Biochemist: A histidine sits in a loop amid the otherwise helical site on our target, a Streptomyces TetR/AcrR family transcriptional regulator C-terminal domain-containing protein.

The target reads: MLSVARALRRRLRDHPHLVALVHERGLTDRMFLPAQRVLAREAHAAGLRGERAAEFVRAVQFQVVGHVLVERNRERAPAQHPAQEELRDAVSAGDDPALARALARPVDTERLFTTAVGALVRALLAPREEHPGADGRPGSR

The starting minibinder, our first reference, reads: GLTEELDEILNNPDLSPDEIDDEVFDFIKDLGEEEIEPLLEIFFKYLQEPILKNFEDDDDDDDDD

Co-folded model of the target and the binder:
Amino acid sequence: MLSVARALRRRLRDHPHLVALVHERGLTDRMFLPAQRVLAREAHAAGLRGERAAEFVRAVQFQVVGHVLVERNRERAPAQHPAQEELRDAVSAGDDPALARALARPVDTERLFTTAVGALVRALLAPREEHPGADGRPGSR
Amino acid sequence: GLTEELDEILNNPDLSPDEIDDEVFDFIKDLGEEEIEPLLEIFFKYLQEPILKNFEDDDDDDDDD
């Protein structure tokens, strides 16, 4: 599952203008239909069905497309990134200068994507408490 | 026509992936929805097929029809 998402991100990263155009024209879902088919088979192989399988497919699609678009924008406009001083004023107004320094550094986008999608997939595949009305167990934690 | 022009860009051996991305973008950025519609399958396939074929089921030559 994670390998499909990583491979798709890398491919789409090679064509950032096309992905952005597809997104701007509202064609992202149509573009992703072949990938949705593969992701649905992966969800089924992992035991997901119905609404949970759909949630998995959509969540992975959104992460792949969202990361590609955001990463492209950061690469094409590096001069628009806030300086550390600006970040300190905006996000560290209390006592977290380490956050401002970290946010000012370049992003390891491949690592971030792998971490984020890995966590997402684990959460979507984990057994979870169903919608409260469905199983009739109130107040369970 | 338009489909042949797109195929020439996508299959041009002298273009890198970045150059293909720019050329296709310039080619289609001004097209309307009716003009772009017949091109969608071609460039969606270009974007994804090289990757997805490694993850697709190989039973497509196993036909009952």
């Amino acid at each position: 599952m994670l390998s499909v998402a990583r491979a798709l991100r890398r491919r789409l990263r090679d064509h950032p203008h096309l992905v952005a155009l597809v997104h701007e024209r509202g064609l992202t879902d149509r573009m992703f239909l072949p990938a949705q088919r593969v992701l649905a088979r992966e969800a089924h192989a992992a035991g997901l069905r119905g609404e949970r399988a759909a949630e998995f497919v959509r969540a992975v699609q959104f992460q792949v497309v969202g990361h590609v678009l955001v990463e492209r924008n950061r690469e094409r406009a590096p001069a628009q990134h806030p300086a550390q001083e600006e970040l300190r004023d905006a996000v560290s107004a209390g006592d977290d200068p380490a956050l401002a320094r970290a946010l000012a550094r370049p992003v390891d986008t491949e690592r971030l994507f792998t971490t984020a999608v890995g966590a997402l997939v684990r959460a979507l595949l984990a057994p979870r408490e169903e919608h409260p009305g469905a199983d009739g167990r109130p107040g369970s934690r | 026509g338009l489909t042949e022009e797109l195929d020439e860009i996508l299959n041009n051996p002298d273009l890198s992936p970045d150059e293909i991305d720019d050329e296709v973008f310039d080619f289609i950025k001004d097209l309307g929805e009716e003009e772009i519609e017949p091109l969608l399958e071609i460039f969606f396939k270009y974007l994804q097929e090289p990757i997805l074929k490694n993850f697709e089921d190989d039973d497509d030559d196993d036909d009952d029809d």

Structural biologist: That histidine is the target's H15. Every structure here is computed, and every effect on binding is judged from a modelled interface rather than measured.

Biochemist: Does F25->M + Q48->R in the binder favour or disfavour binding?

Structural biologist: It is predicted to disfavour binding. In the reference, F25 in helix 2 rests on target H17 and L21, while Q48 in helix 3 hydrogen-bonds to the backbone of target M31 and A35. The variant cannot be placed reliably, so neither swap can be singled out, and both are dropped.

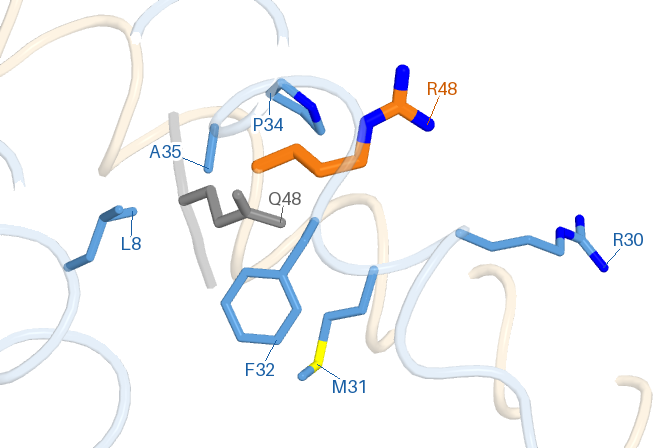
Q48->R near target M31, P34 and A35, with the old side chain gray, the new one orange and target residues blue. Here and below, any dashes link polar atoms that lie close in one sampled model; a bond that most other predictions lack is treated as absent in the text.

Biochemist: Is the F43->I variant a poorer binder than the reference?

Structural biologist: No, it is predicted to be better, and becomes the reference. F43 in helix 3 lies against target V22, whereas isoleucine finds no lasting partner. Elsewhere, binder E56 gains a salt bridge to target R37, and I28 loses its backbone hydrogen bond to target R25. Less bulk may help the helix settle, but the contacts leave the cause unclear.

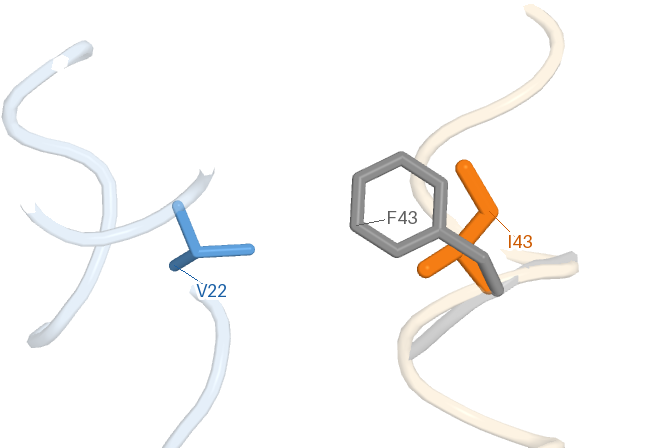
F43->I beside target V22.

Biochemist: Is weaker binding predicted for F25->L + Y46->E?

Structural biologist: Yes, much weaker binding is predicted, so the reference stands. Y46 in helix 3 leans on target R11 and H15 and hydrogen-bonds to the histidine. Both swaps remove aromatic rings from the interface, but with no dependable model of the complex, the blame cannot be divided.

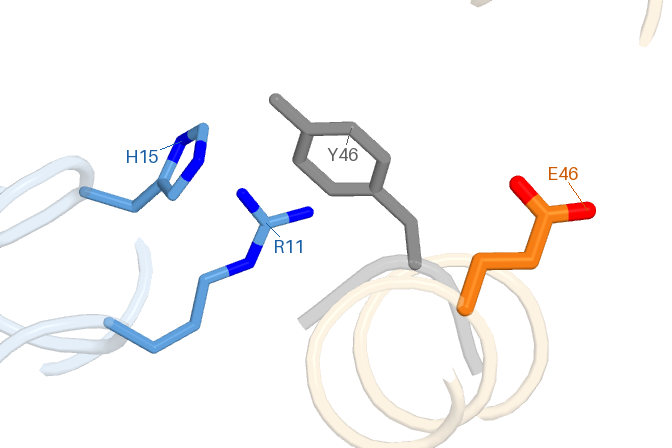
Y46->E beside target R11 and H15.

Biochemist: Would Y46->W disrupt binding?

Structural biologist: Yes, severe disruption is predicted, and tyrosine stays. Tryptophan still touches target H15 and keeps the backbone bond to R11, but loses the hydrogen bond to H15 and the packing against R11. Binder E56 also loses its salt bridge. New contacts with target L18 apparently cannot compensate, suggesting that tyrosine's shape and hydroxyl matter beyond aromaticity.

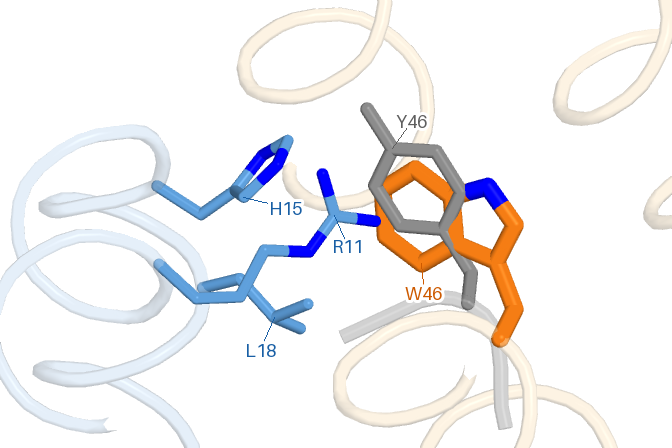
Y46->W among target R11, H15 and L18.

Biochemist: Does the I51->Q variant hold onto the target as well as before?

Structural biologist: No, it is modelled as holding less well, and is set aside. I51 in helix 3 nestles against target A7, L8 and R11. Glutamine loses L8, probably because a polar amide suits that greasy surface poorly.

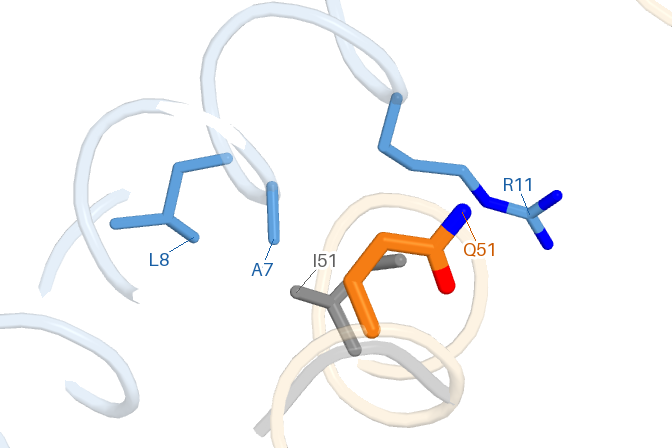
I51->Q near target A7, L8 and R11.

Biochemist: Assuming the P50->V variant were built, would it beat the reference?

Structural biologist: Most likely, by the prediction, so it takes over. Proline only grazes target R11, while valine packs against R11 and H15 and restores a backbone NH within helix 3. The binder also shifts: D21 reaches target P16, E33 pairs with target R25, and L40 replaces F25 and I28 against target L21. The gain may reflect this whole reseating.

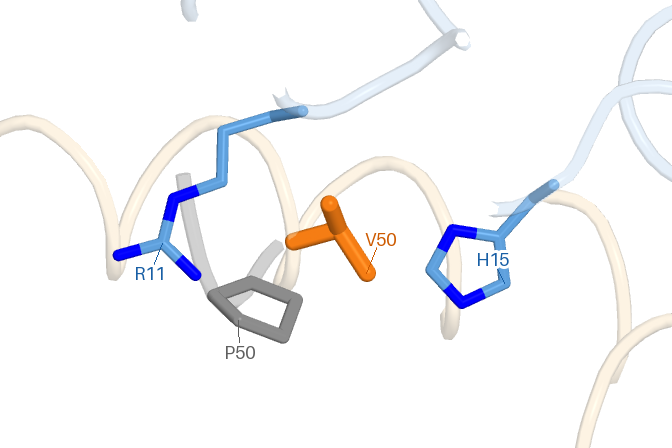
P50->V near target R11 and H15, with the old binder laid onto the new pose.

Biochemist: How does L40->A bear on binding?

Structural biologist: It is computed to disfavour binding, so leucine remains. From helix 3, L40 spans target L21, R25 and L27. Alanine merely brushes the latter pair, and the lost packing plausibly costs something in this reference.

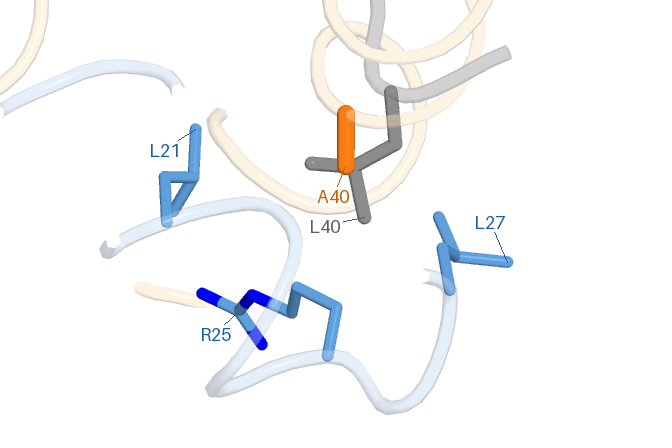
L40->A facing target L21, R25 and L27.

Biochemist: Is N54->P a poorer binder?

Structural biologist: Yes, predicted poorer, and it is discarded. N54, late in helix 3, sits against target A7 and R11, but proline hardly reaches R11. Binder F55 picks up A7, while I51 loses target L8 and L40 loses target L27. Proline may be distorting the helix.

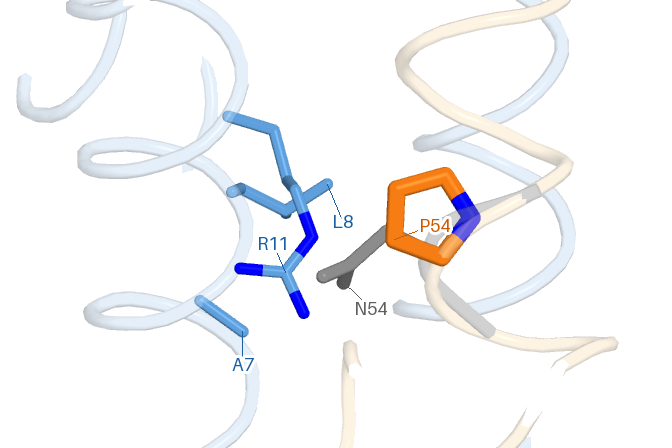
N54->P near target A7, L8 and R11.

Biochemist: Is weaker binding expected from F44->V?

Structural biologist: No, better binding is expected, making this the new reference. Both side chains reach from helix 3 to target V22, L27 and R30. A compact branch may fit more comfortably than a ring, though the unchanged partners offer no explanation.

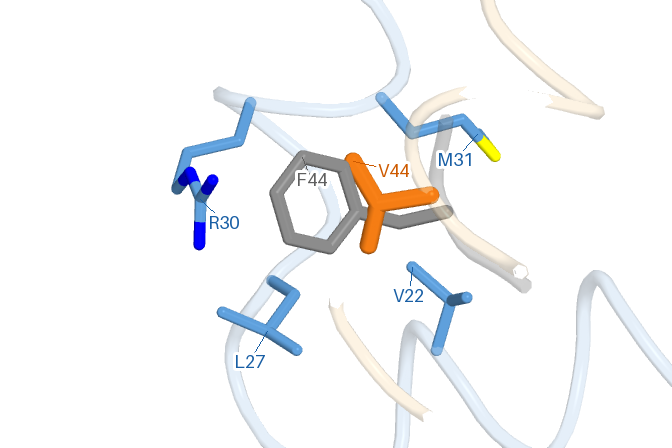
F44->V against target V22, L27 and R30.

Biochemist: Would I51->L disrupt binding?

Structural biologist: No, predicted binding looks undisturbed, and isoleucine is retained. It now sits among target L8, L12, M31, F32, P34 and A35. Leucine keeps all but P34 and adds a backbone hydrogen bond to target R11. Either hydrophobic shape seems to serve.

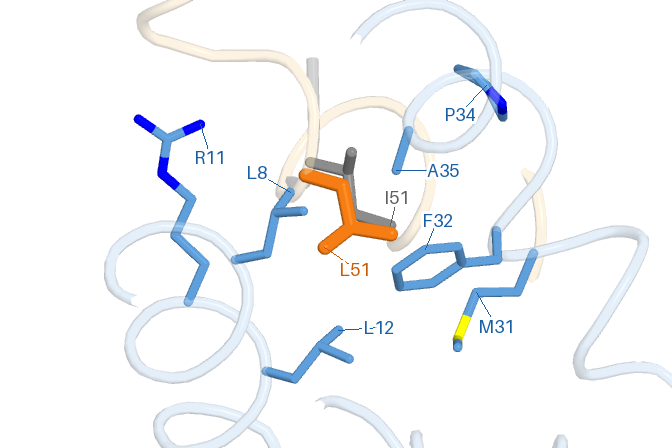
I51->L among target L8, L12, M31, F32 and A35.

Biochemist: Does F25->M + N54->F hold on as well as the reference?

Structural biologist: Yes, about as well in the model, and neither swap is adopted. Methionine preserves the contact with target H17. Phenylalanine gives up asparagine's hydrogen bond to target R11 but covers A7 as well as R11. Binder I20 gains target H15, while D21 loses some of its hold on P16 and H17. Gains and losses may cancel.

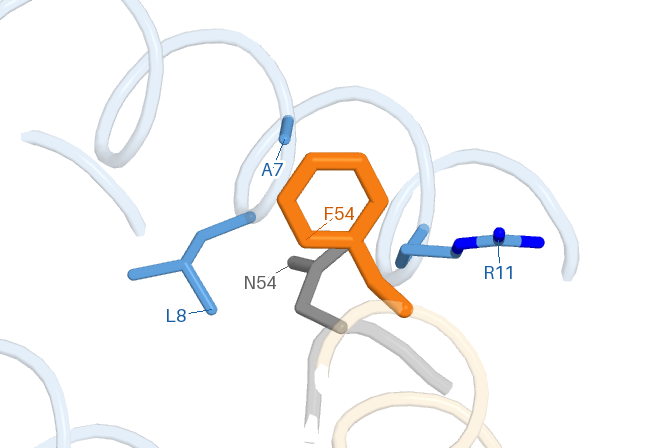
N54->F beside target A7, L8 and R11.

Biochemist: If built, would D63->E beat the reference?

Structural biologist: Probably not; they are predicted to be even, so nothing changes. Neither side chain in the binder's acidic tail engages the target consistently.

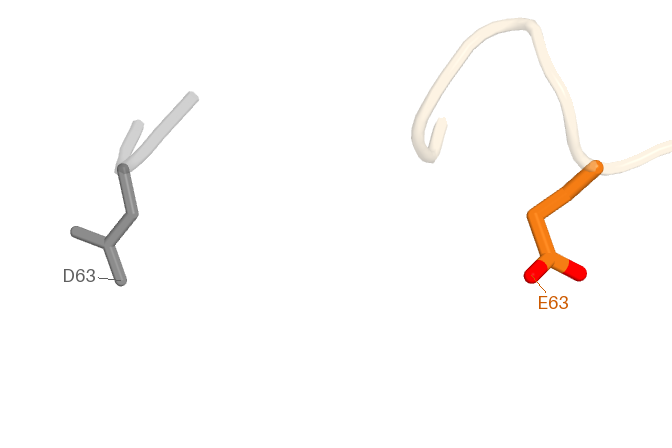
D63->E, with the old binder laid onto the new pose and no target residue close enough to draw.

Biochemist: Does D21->G favour or disfavour binding?

Structural biologist: The prediction strongly disfavours it, so aspartate stays. From helix 2, D21 lies against target H15, P16 and H17, hydrogen-bonding to H17 and to the backbone of H17 and L18. Its carboxylate probably caps the start of that target helix, which glycine cannot do. Binder Y46 also loses its bond to target H15, and I51 its contact with L8.

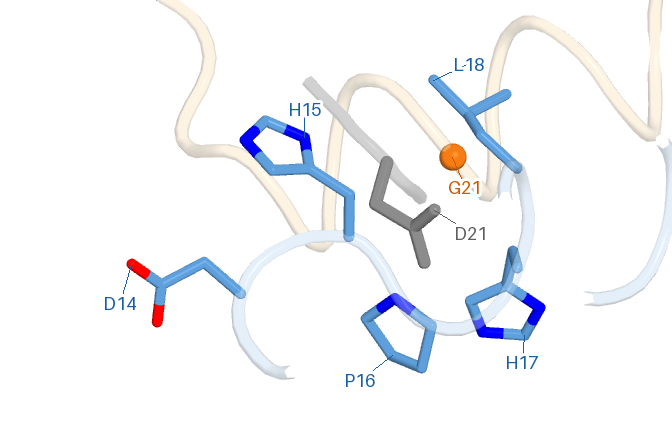
D21->G beside target H15, P16, H17 and L18.

Biochemist: Is D18->S a poorer binder than the reference?

Structural biologist: No, it is computed to be equivalent, and is not carried forward at this step. Aspartate and serine alike only skim target D14 from helix 2, so the charge seems to matter little.

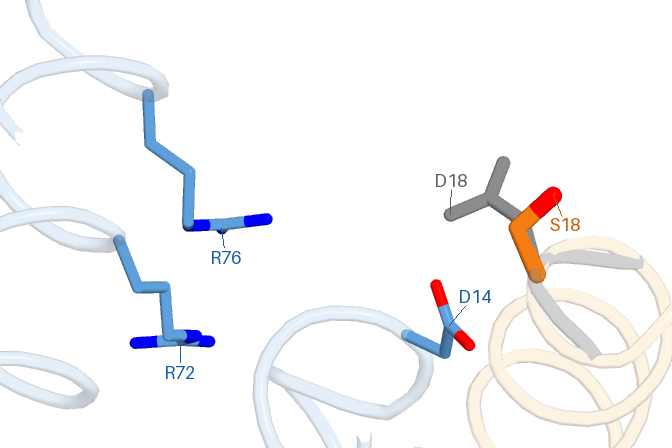
D18->S near target D14, R72 and R76.

Biochemist: Would weaker binding be predicted for D18->S + N54->V?

Structural biologist: No, stronger binding is predicted, and both swaps enter the reference. Serine still skims target D14. Valine trades the hydrogen bond to target R11 for packing on A7, L8 and R11, and binder F55 gains target A35. Since serine alone is neutral, valine is the likelier contributor, though it is never tried alone. It reaches L8, which phenylalanine here does not.

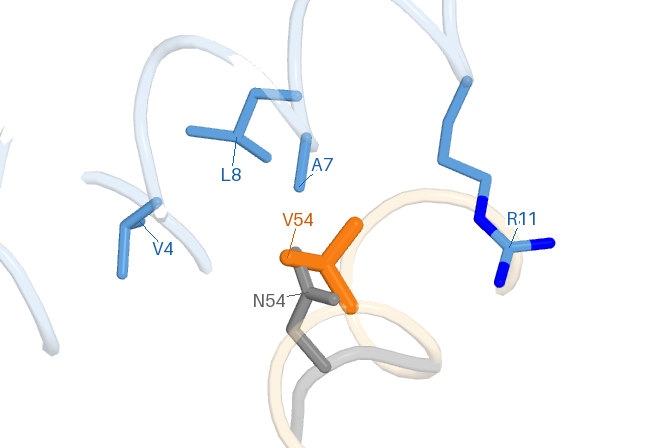
N54->V among target V4, A7, L8 and R11.

Biochemist: Would D21->I disrupt binding?

Structural biologist: Yes, badly, according to the model, so it is rejected. Isoleucine makes only glancing contact from target D14 to H17 and forms none of aspartate's hydrogen bonds. Binder P17 loses target D14, and Y46 again loses its bond to H15. Taken with glycine, this suggests that polar bonding matters here more than bulk.

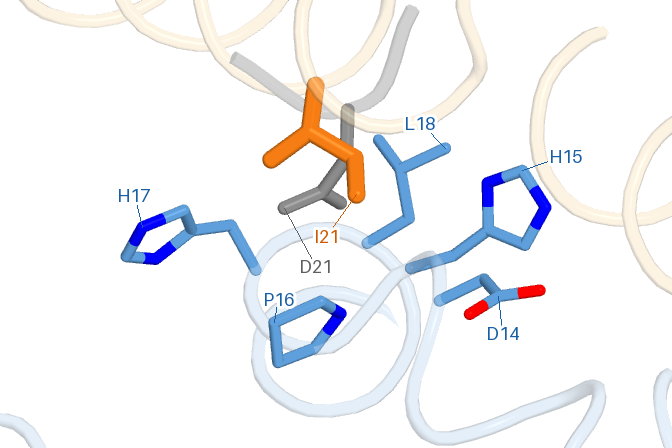
D21->I near target D14, H15, P16 and H17.

Biochemist: On this reference, does D63->E hold on as well as before?

Structural biologist: Yes, just as well by prediction, and aspartate is left in place. The position still has no stable target partner.

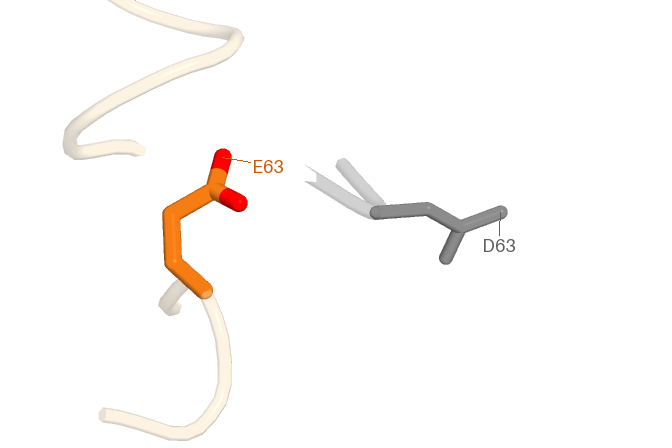
D63->E, with the old binder overlaid on the new pose and no target residue near enough to show.

Biochemist: Would D57->G, if built, beat the reference?

Structural biologist: Probably not; a tie is expected, so the reference holds. This loop residue pairs with target R41 in the starting design, but that salt bridge is already gone, and glycine makes no persistent contact either.

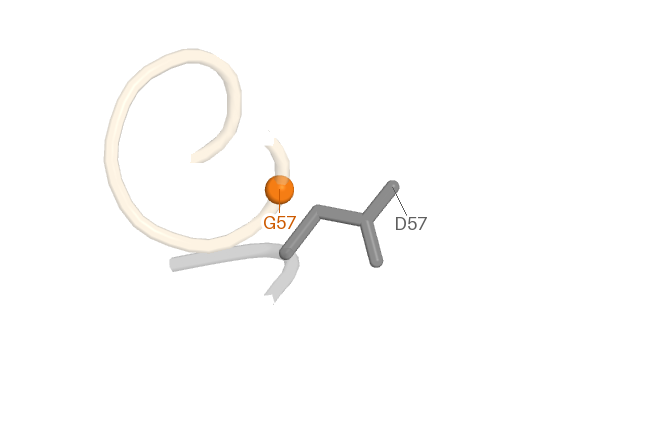
D57->G, with no target residue close enough to draw.

Biochemist: Does L40->A favour or disfavour binding on this reference?

Structural biologist: It is predicted to do neither, and leucine is kept. Alanine again loses target L21 and scarcely meets R25 and L27, while binder L47 loses target V22. The intervening swaps may make this packing less necessary, but the contacts do not show why.

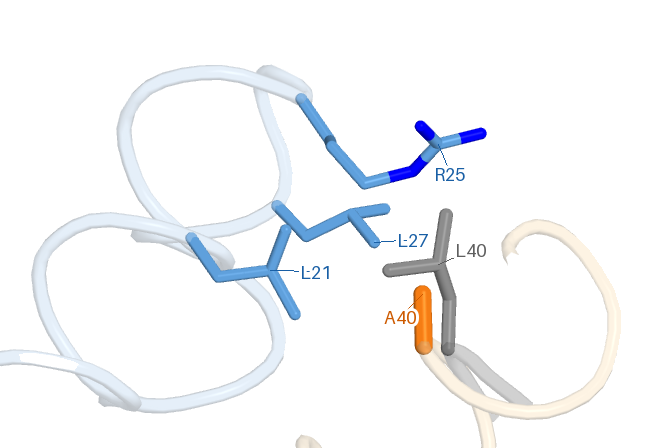
L40->A opposite target L21, R25 and L27.

Biochemist: Which design comes out best overall?

Structural biologist: The one carrying D18->S + F43->I + F44->V + P50->V + N54->V. It is predicted to bind far better than the start, with a confidently modelled interface.

Its sequence is: GLTEELDEILNNPDLSPSEIDDEVFDFIKDLGEEEIEPLLEIIVKYLQEVILKVFEDDDDDDDDD

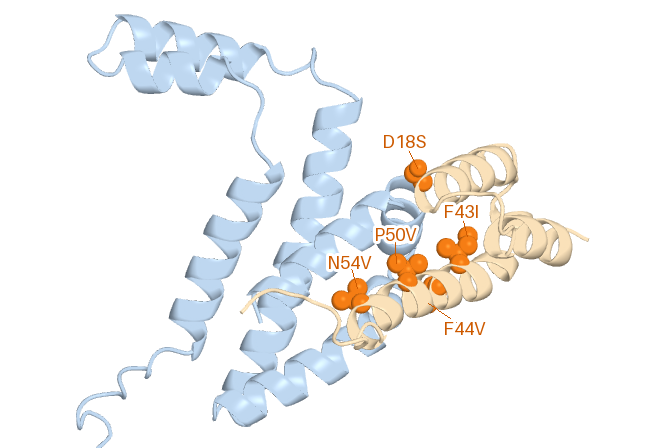
The final complex, with the target pale blue, the binder pale orange and the side chains that differ from the start as orange spheres.

Biochemist: So what does this target want from a binder?

Structural biologist: The predictions favour polar anchors around target H15: aspartate at binder position 21, bonding to the backbone of target H17 and L18, and tyrosine at 46, bonding to H15 itself.

Along helix 3, they favour compact hydrophobic side chains: isoleucine at 43 against target L18, valine at 44 against V22 and L27, valine at 50 against R11 and H15, isoleucine or leucine at 51 among L8, L12, M31 and F32, and probably valine at 54 against A7 and L8. Binder L47 and F55 extend this surface, and E37 and E41 pair with target R25 and R30, though none of these is varied. Leucine at 40 helps in one setting and seems dispensable in another, while position 18 and the tail positions tried look tolerant.

They argue against glycine or isoleucine at 21, tryptophan at 46, phenylalanine at 43 or 44, glutamine at 51, and proline at 50 or 54.